Substitutions in a minibinder against Cmr5

The binder covered a largely helical surface of Cmr5, a bacterial protein of the type III-B CRISPR system. Aromatic side chains and alanines lay together there, bordered by a histidine and charged residues. All structures and binding outcomes described here were computed, and none was measured.

Target sequence: MSNIENIEHERAKEAWSCVDYVNTEERDTFKKEYRSVVMKTPTMIITNGLGQTLAFLKSKGKNDANKPEEKLYKDIEGWLNKRVQWNAKGELMEKVISLPNDKFRYATAEALSFLSWMKRFADAVLPKEES

Starting binder sequence: NNEEEIQELRLEEVKLFIKFILIEGKNWSFEAKLKLVERLVKGIGYKDFEYAVELFKKAYEEFKAAQ

This is the structural model for those sequences.
Amino acid sequence: MSNIENIEHERAKEAWSCVDYVNTEERDTFKKEYRSVVMKTPTMIITNGLGQTLAFLKSKGKNDANKPEEKLYKDIEGWLNKRVQWNAKGELMEKVISLPNDKFRYATAEALSFLSWMKRFADAVLPKEES
Amino acid sequence: NNEEEIQELRLEEVKLFIKFILIEGKNWSFEAKLKLVERLVKGIGYKDFEYAVELFKKAYEEFKAAQ
Repeated sequence: MSNIENIEHERAKEAWSCVDYVNTEERDTFKKEYRSVVMKTPTMIITNGLGQTLAFLKSKGKNDANKPEEKLYKDIEGWLNKRVQWNAKGELMEKVISLPNDKFRYATAEALSFLSWMKRFADAVLPKEES
Repeated sequence: NNEEEIQELRLEEVKLFIKFILIEGKNWSFEAKLKLVERLVKGIGYKDFEYAVELFKKAYEEFKAAQ
């Protein structure tokens, strides 16, 4: 596998692990809400930027592991910790706002690439909200 | 034309789905693998569903033969 193909495979593998956990370990209400926030988050990043989107997820998640926004924040954190060389220690928000512009753009691209797989898997295996 | 170009890009995504499922879903039943392929293909709007299934089945047999 080439380095480029290997990285794409690792994004897919990580995204599957996150979505499959929700599909196997969480109640249907949580599954539906998690799917909904996963489907919406890439657009929020494109429109408002990575920083504002992470702040939104953290605000809704309230450090409560039973909140799907908190789970998604942690899932994005997990992937970015694997890919981004941070300039600071601490909470993901602190690390992201400390990045120089080129690394911030890289982190944004990695988040979007990861979330593209999250969307594909969430759409495939998680139940939809009735709307 | 633009629609053909979109479908060609989606076909490349289908190939990525198949490769992922064969590697990471190695221990899943055939039916589970096929179901996920079908859902992923439908989700991205790839229109040639029969061809996607044909590609999966061919790749599955090749993957098995290489084991």

The binder had 67 residues in three helices. Its first helix reached from the target's Glu5 and His9 across to Trp117, Arg120 and Phe121. Its second helix met the target's Trp16 and the stretch from Arg120 to Ala124, while Trp28, in the connecting loop, also rested on Trp16. Each mutant was built from the best design so far and compared with it, and all substitutions were in the binder.

E24P+R39P was predicted to be strongly unfavorable for binding. Glu24, in the first helix, had hydrogen-bonded to the target's His9 and lain against His9 and Lys13. Arg39, in the second, had rested on the target's Ala124 and hydrogen-bonded to its backbone. The mutant had no reliable placement on the target. Proline cannot replace those side-chain bonds and tends to break helices, so either change could have been responsible.

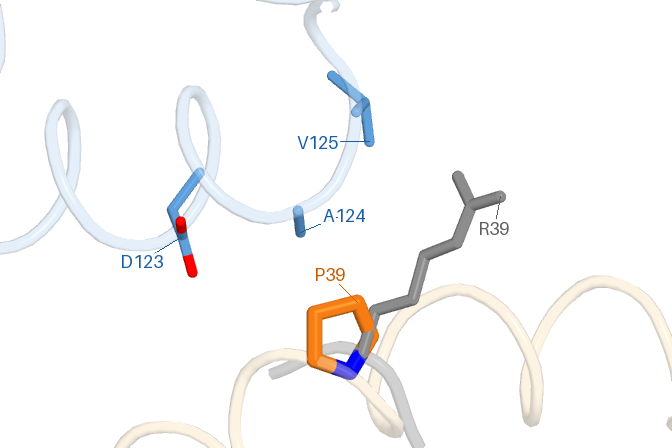
R39P overlaid on the earlier pose near target Asp123, Ala124 and Val125, with the old side chain gray, the new one orange and the target blue. The close-ups each come from a single predicted structure, whose polar contacts are dashed; the text goes by what most predictions agree on, which may be fewer bonds.

E24K greatly weakened predicted binding, leaving the pose uncertain. This lone substitution showed that position 24 mattered in itself. Lysine suits helices, so the likely cause was losing the carboxylate that bonded to the target's His9, perhaps worsened by a positive charge beside its Lys13.

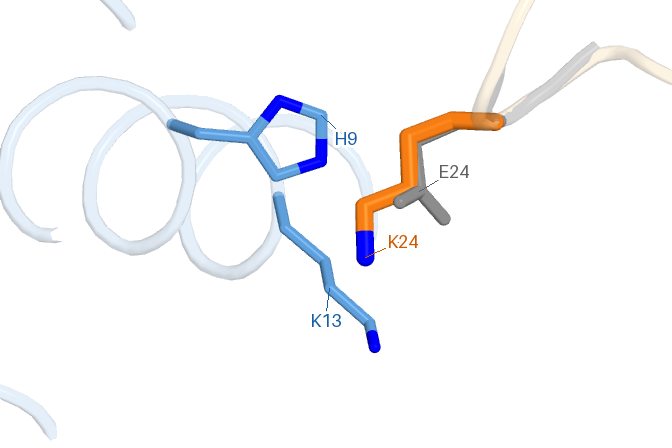
E24K overlaid on the earlier pose near target His9 and Lys13.

With F63W+A65K, modelled binding got better. Both positions lay in the third helix, and neither touched the target steadily before or after, so contacts did not explain the gain. A larger aromatic ring and a helix-friendly lysine may have suited the binder's own fold. The pair was carried forward.

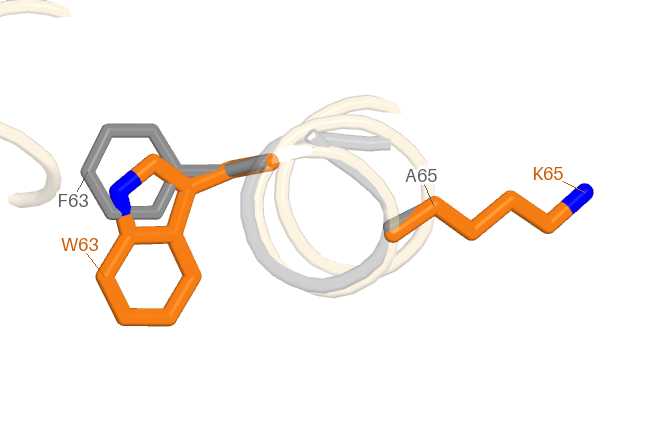
F63W+A65K, with no target residue close enough to be drawn.

Predicted affinity for E24V+L36I+R39F went down sharply, and no dependable pose emerged. Valine and phenylalanine could not supply the hydrogen bonds to the target's His9 and Ala124. Isoleucine also moved the branch point of Leu36, a second-helix residue that had leaned on the target's Trp16. The three effects could not be separated.

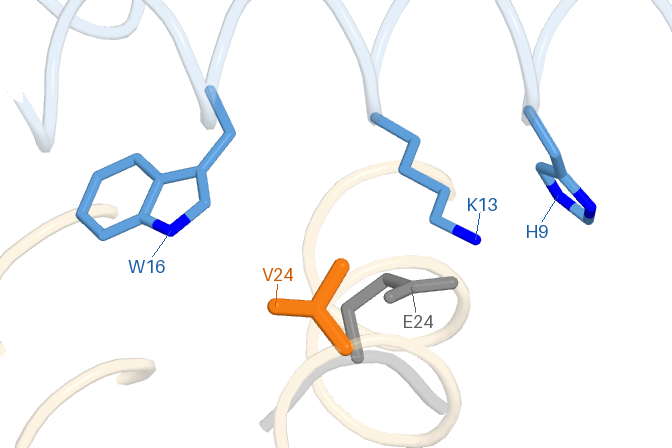
E24V near target His9, Lys13 and Trp16.

Following F17M+E24Q+L36K, the modelled complex showed severely impaired binding and no settled arrangement. Phe17, in the first helix, had laid its ring against the target's Trp117 and Arg120, a flat contact that methionine would imitate poorly. Lysine put a charge where Leu36 had met the target's Trp16. Glutamine kept the shape of Glu24 without its charge, but its companions obscured whether that was enough.

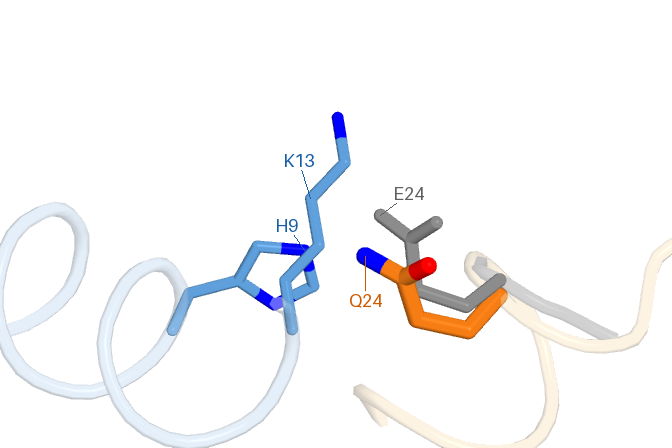
E24Q overlaid on the earlier pose near target His9 and Lys13.

E13Q+F20M+E24I was computed to be highly unfavorable, with the binder's position unresolved. Glu13, in the first helix, had formed a salt bridge with the target's Arg120, which neutral glutamine cannot make. Phe20 had sat centrally among the target's Ala12, Lys13, Trp16 and Phe121, where flexible methionine would probably fit less snugly. Isoleucine additionally removed the polar group at position 24.

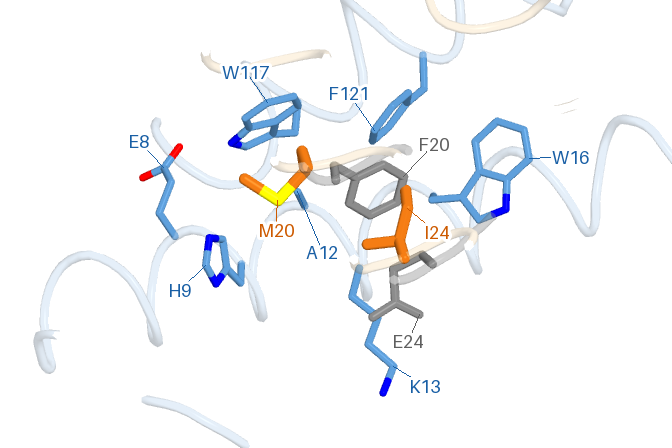
F20M and E24I near target His9, Ala12, Lys13, Trp16 and Phe121.

E13D+F17E+I23L markedly weakened predicted binding and gave no trustworthy pose. Aspartate kept the charge of Glu13 but had less reach toward the target's Arg120. Leucine reshaped the contact that Ile23, in the first helix, had made with the target's His9. F17E was the most drastic change chemically, putting a carboxylate where a ring had covered the target's Trp117, though it was not tested alone.

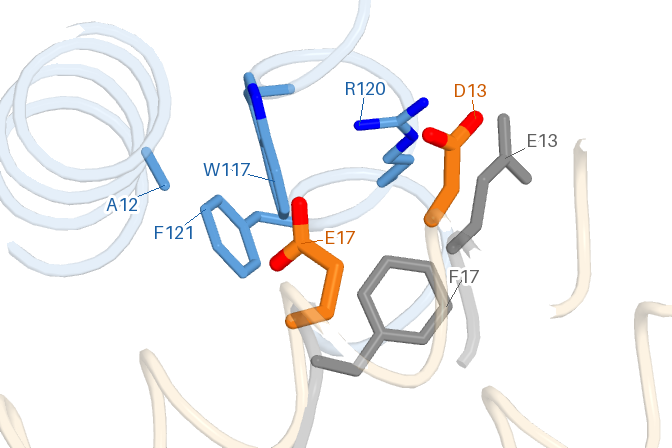
F17E and E13D overlaid on the earlier pose near target Trp117, Arg120 and Phe121.

When it came to K19V+I23T+E24L, modelled binding got much worse, and the binder could not be placed with confidence. Lys19, in the first helix, had paired with the target's Glu5, while Ile23 and Glu24 had both met its His9. The mutant dropped both charges and shrank Ile23 to a polar threonine, plausibly loosening this whole edge of the interface.

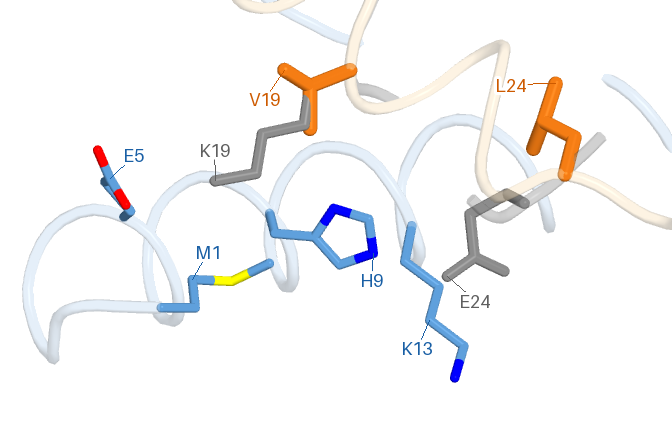
E24L and K19V overlaid on the earlier pose near target Met1, Glu5, His9 and Lys13.

Predicted affinity for L22V+G43A fell steeply, and the pose became doubtful. Leu22, in the first helix, had no steady target contact, and Gly43, in the second, had only grazed the target's Asp123, so lost contacts explained little. An added methyl group may have crowded the target, or valine may have disturbed the binder's own packing.

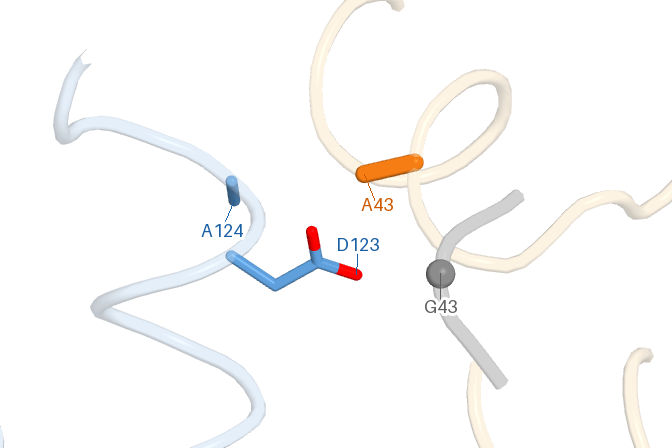
G43A near target Asp123 and Ala124.

Following F17L+E24V+L36F, the computed complex showed badly impaired binding with no clear geometry. The mutant took away the ring facing the target's Trp117 and Arg120 and added one where leucine had met its Trp16. It also lacked the carboxylate for the target's His9, which might alone have accounted for the drop.

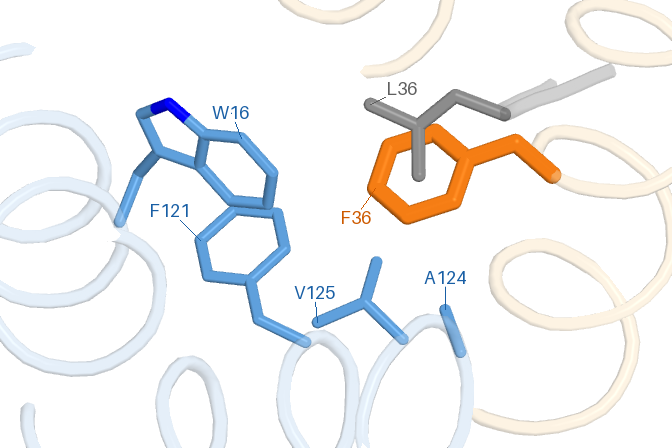
L36F near target Trp16, Phe121, Ala124 and Val125.

L16Y+I23W+L36Q was very unfavorable in the prediction, which yielded no credible pose. Leu16 in the first helix, Ile23 and Leu36 had rested on the target's Trp117, His9 and Trp16, respectively. Each was an aliphatic side chain against a ring. Tyrosine and tryptophan may have been too bulky for those places, and glutamine too polar.

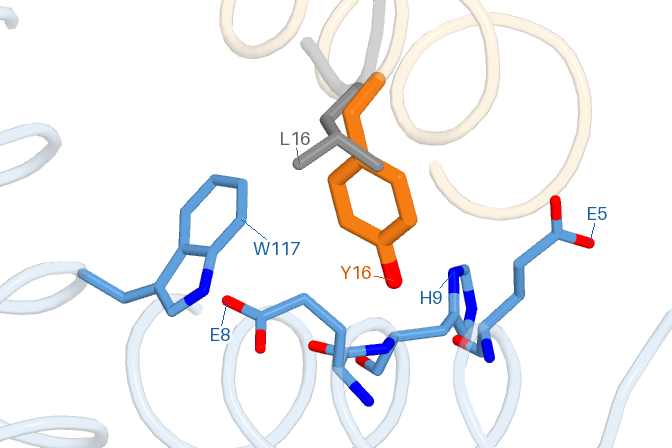
L16Y overlaid on the earlier pose near target Glu5, Glu8, His9 and Trp117.

K19D+R39K+L40H weakened modelled binding heavily, leaving the placement in doubt. Aspartate would be expected to repel the target's Glu5, the former partner of Lys19. Lysine kept the charge of Arg39 but lacked the guanidinium group suited to bonding with the backbone of the target's Ala124. Histidine brought polarity where Leu40, in the second helix, had nestled among the target's Arg120, Phe121 and Ala124.

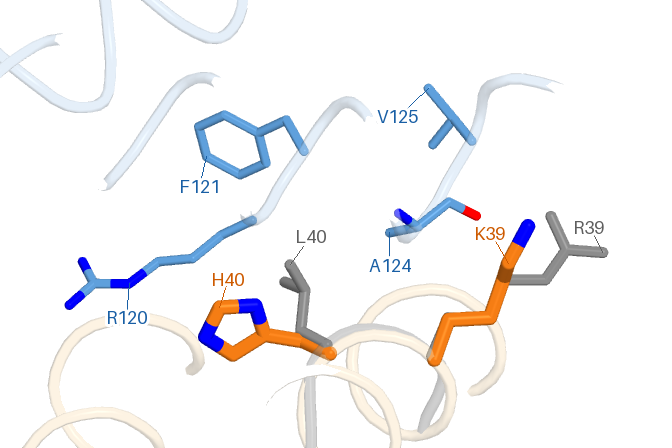
L40H and R39K overlaid on the earlier pose near target Arg120, Phe121, Ala124 and Val125.

With V37L, predicted binding got better. Neither valine nor leucine at this second-helix position touched the target steadily, and the binder's Phe20 actually lost its contact with the target's Lys13. The contacts therefore offered no explanation. Leucine favors helices more than valine does and may have steadied the neighboring Leu36 and Leu40. This mutant became the best design so far.

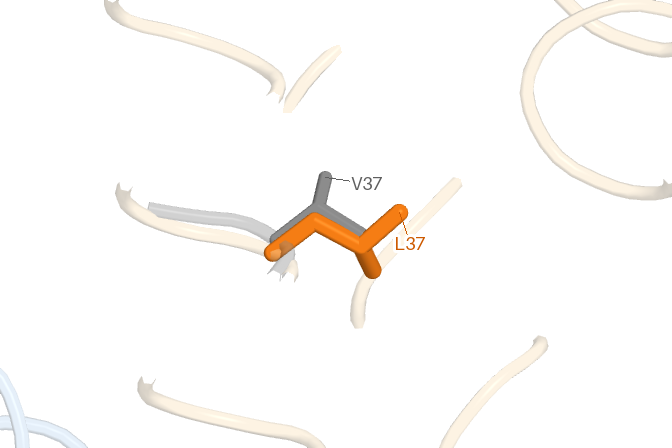
V37L, with no target residue close enough to be drawn.

Predicted affinity for E13D+F17L went far down, and no firm pose remained. Both original residues had engaged the target's Arg120, Glu13 through charge and Phe17 through its ring, which also met the target's Trp117. Keeping an acid and a hydrophobic residue was not sufficient, suggesting that reach, ring shape or both mattered.

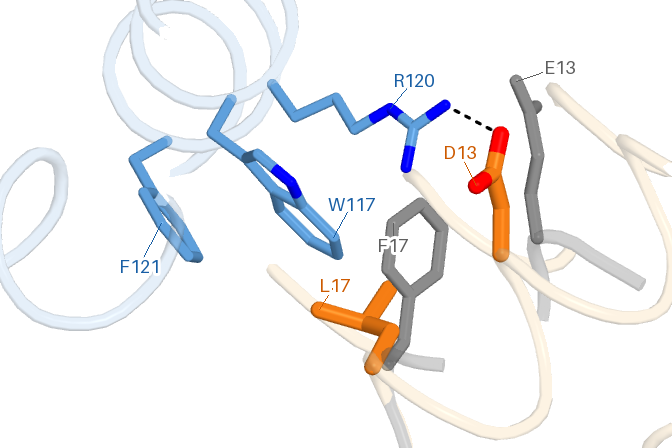
F17L and E13D near target Trp117, Arg120 and Phe121.

Following E4D+I6E+E38K, the modelled complex showed improved binding. Positions 4 and 6 lay early in the first helix and position 38 in the second, all without steady target contact before or after. Contacts again gave no reason, although an extra acid near a helix's amino end can stabilize it. All three substitutions were kept.

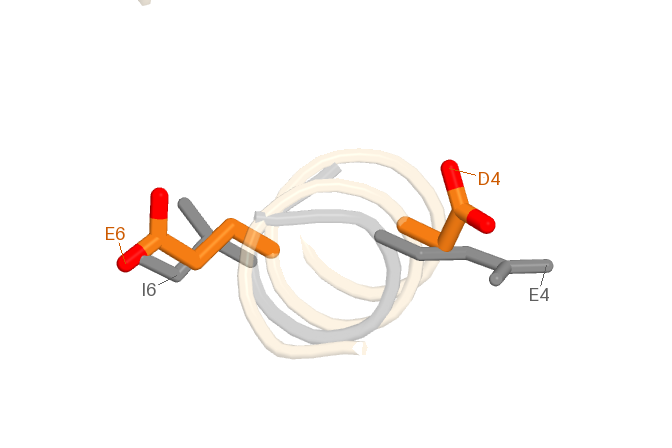
E4D and I6E, with no target residue close enough to be drawn.

L36F+R39L was predicted to be strongly unfavorable. Here the pose could still be read. Phe36 met the target's Trp16 as leucine had, but Leu39 only brushed its Ala124 and Val125, without the backbone hydrogen bond. The binder's Trp28 lost the target's Trp16, and Lys19 lost a contact it had by then made with the target's Met1.

The charge pairing shifted too. The binder's Glu13 gave up its salt bridge with the target's Arg120 and lay near the like-charged Asp123. New contacts, a salt bridge from the binder's Arg10 to that Asp123 and packing of its Leu16 against Arg120, evidently did not compensate. Retaining one local contact had not preserved the wider fit.

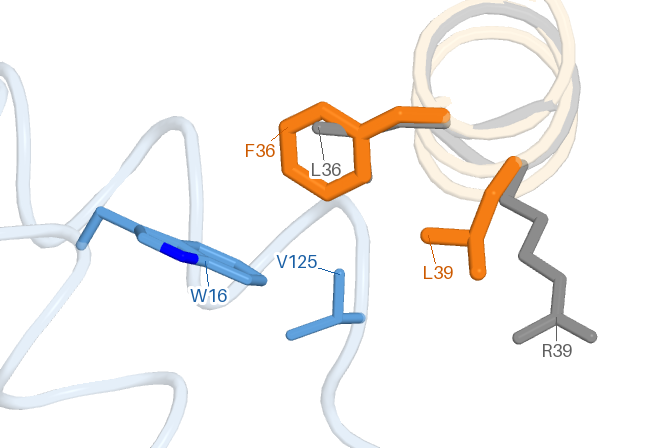
R39L and L36F near target Trp16 and Val125, with the old binder overlaid on the new pose.

F17Y+E24I substantially weakened computed binding and left the pose undetermined. Tyrosine kept the ring that had faced the target's Trp117 and Arg120, adding only a hydroxyl. Isoleucine could not hydrogen-bond to the target's His9, making it the likelier cause, though tyrosine was not cleared.

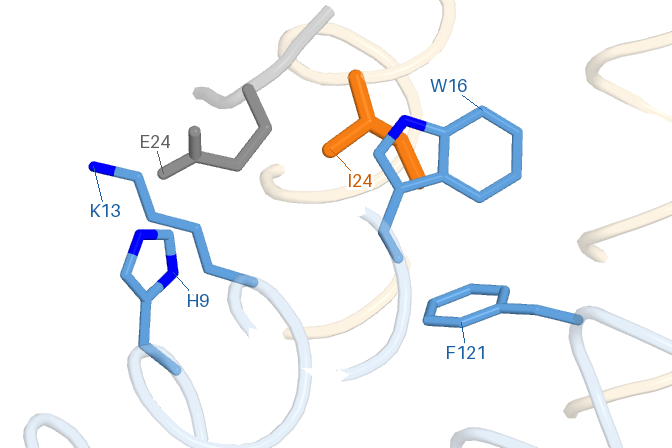
E24I near target His9, Lys13, Trp16 and Phe121.

As for K19H+E24R+R39D, predicted binding got far worse, with no convincing placement. Histidine was shorter than Lys19 and mostly neutral, a poor partner for the target's Glu5. Arginine reversed the charge beside the target's His9 and Lys13, and aspartate could not donate a hydrogen bond to the backbone of its Ala124.

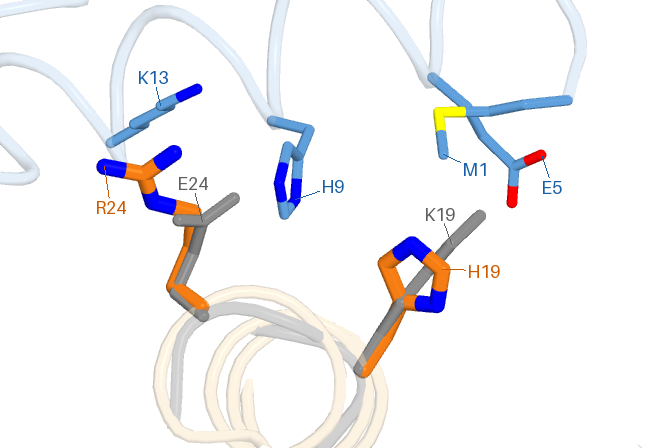
E24R and K19H overlaid on the earlier pose near target Met1, Glu5, His9 and Lys13.

The best design overall carried E4D+I6E+V37L+E38K+F63W+A65K. It had a confidently modelled interface and was predicted to bind far better than the starting binder, although none of these substitutions touched the target steadily.

Final binder sequence: NNEDEEQELRLEEVKLFIKFILIEGKNWSFEAKLKLLKRLVKGIGYKDFEYAVELFKKAYEEWKKAQ

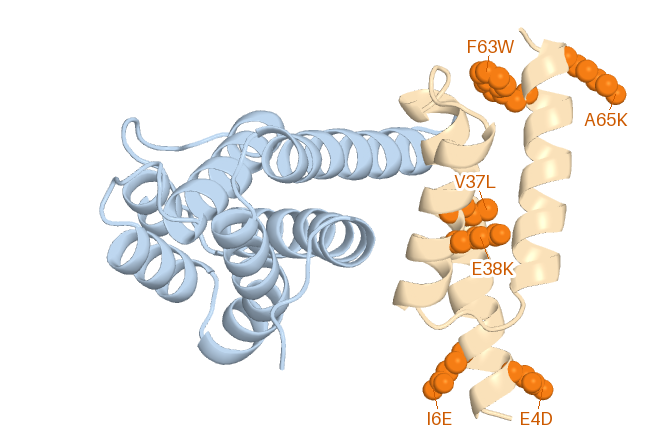
The final complex, with the target pale blue, the binder pale orange and the side chains that differ from the start as orange spheres.

For this surface of Cmr5, the predictions favored a hydrophobic center on the binder: phenylalanine at 17 and 20, leucine at 16, 36 and 40, and tryptophan at 28, together covering the target's Trp16, Trp117 and Phe121. Around it they favored the binder's Glu13 for the target's Arg120, Lys19 for Glu5, Ile23 and Glu24 for His9, and Arg39 for the backbone of Ala124. The evidence was most direct for Glu24, since the other tested interface residues were changed only in combination and Trp28 was never varied.

The predictions argued against helix prolines, reversed or removed edge charges, and polar or bulkier replacements in the center, and even conservative pairs such as L22V+G43A fared badly. They favored keeping the contact face intact and seeking gains elsewhere in the binder's helices.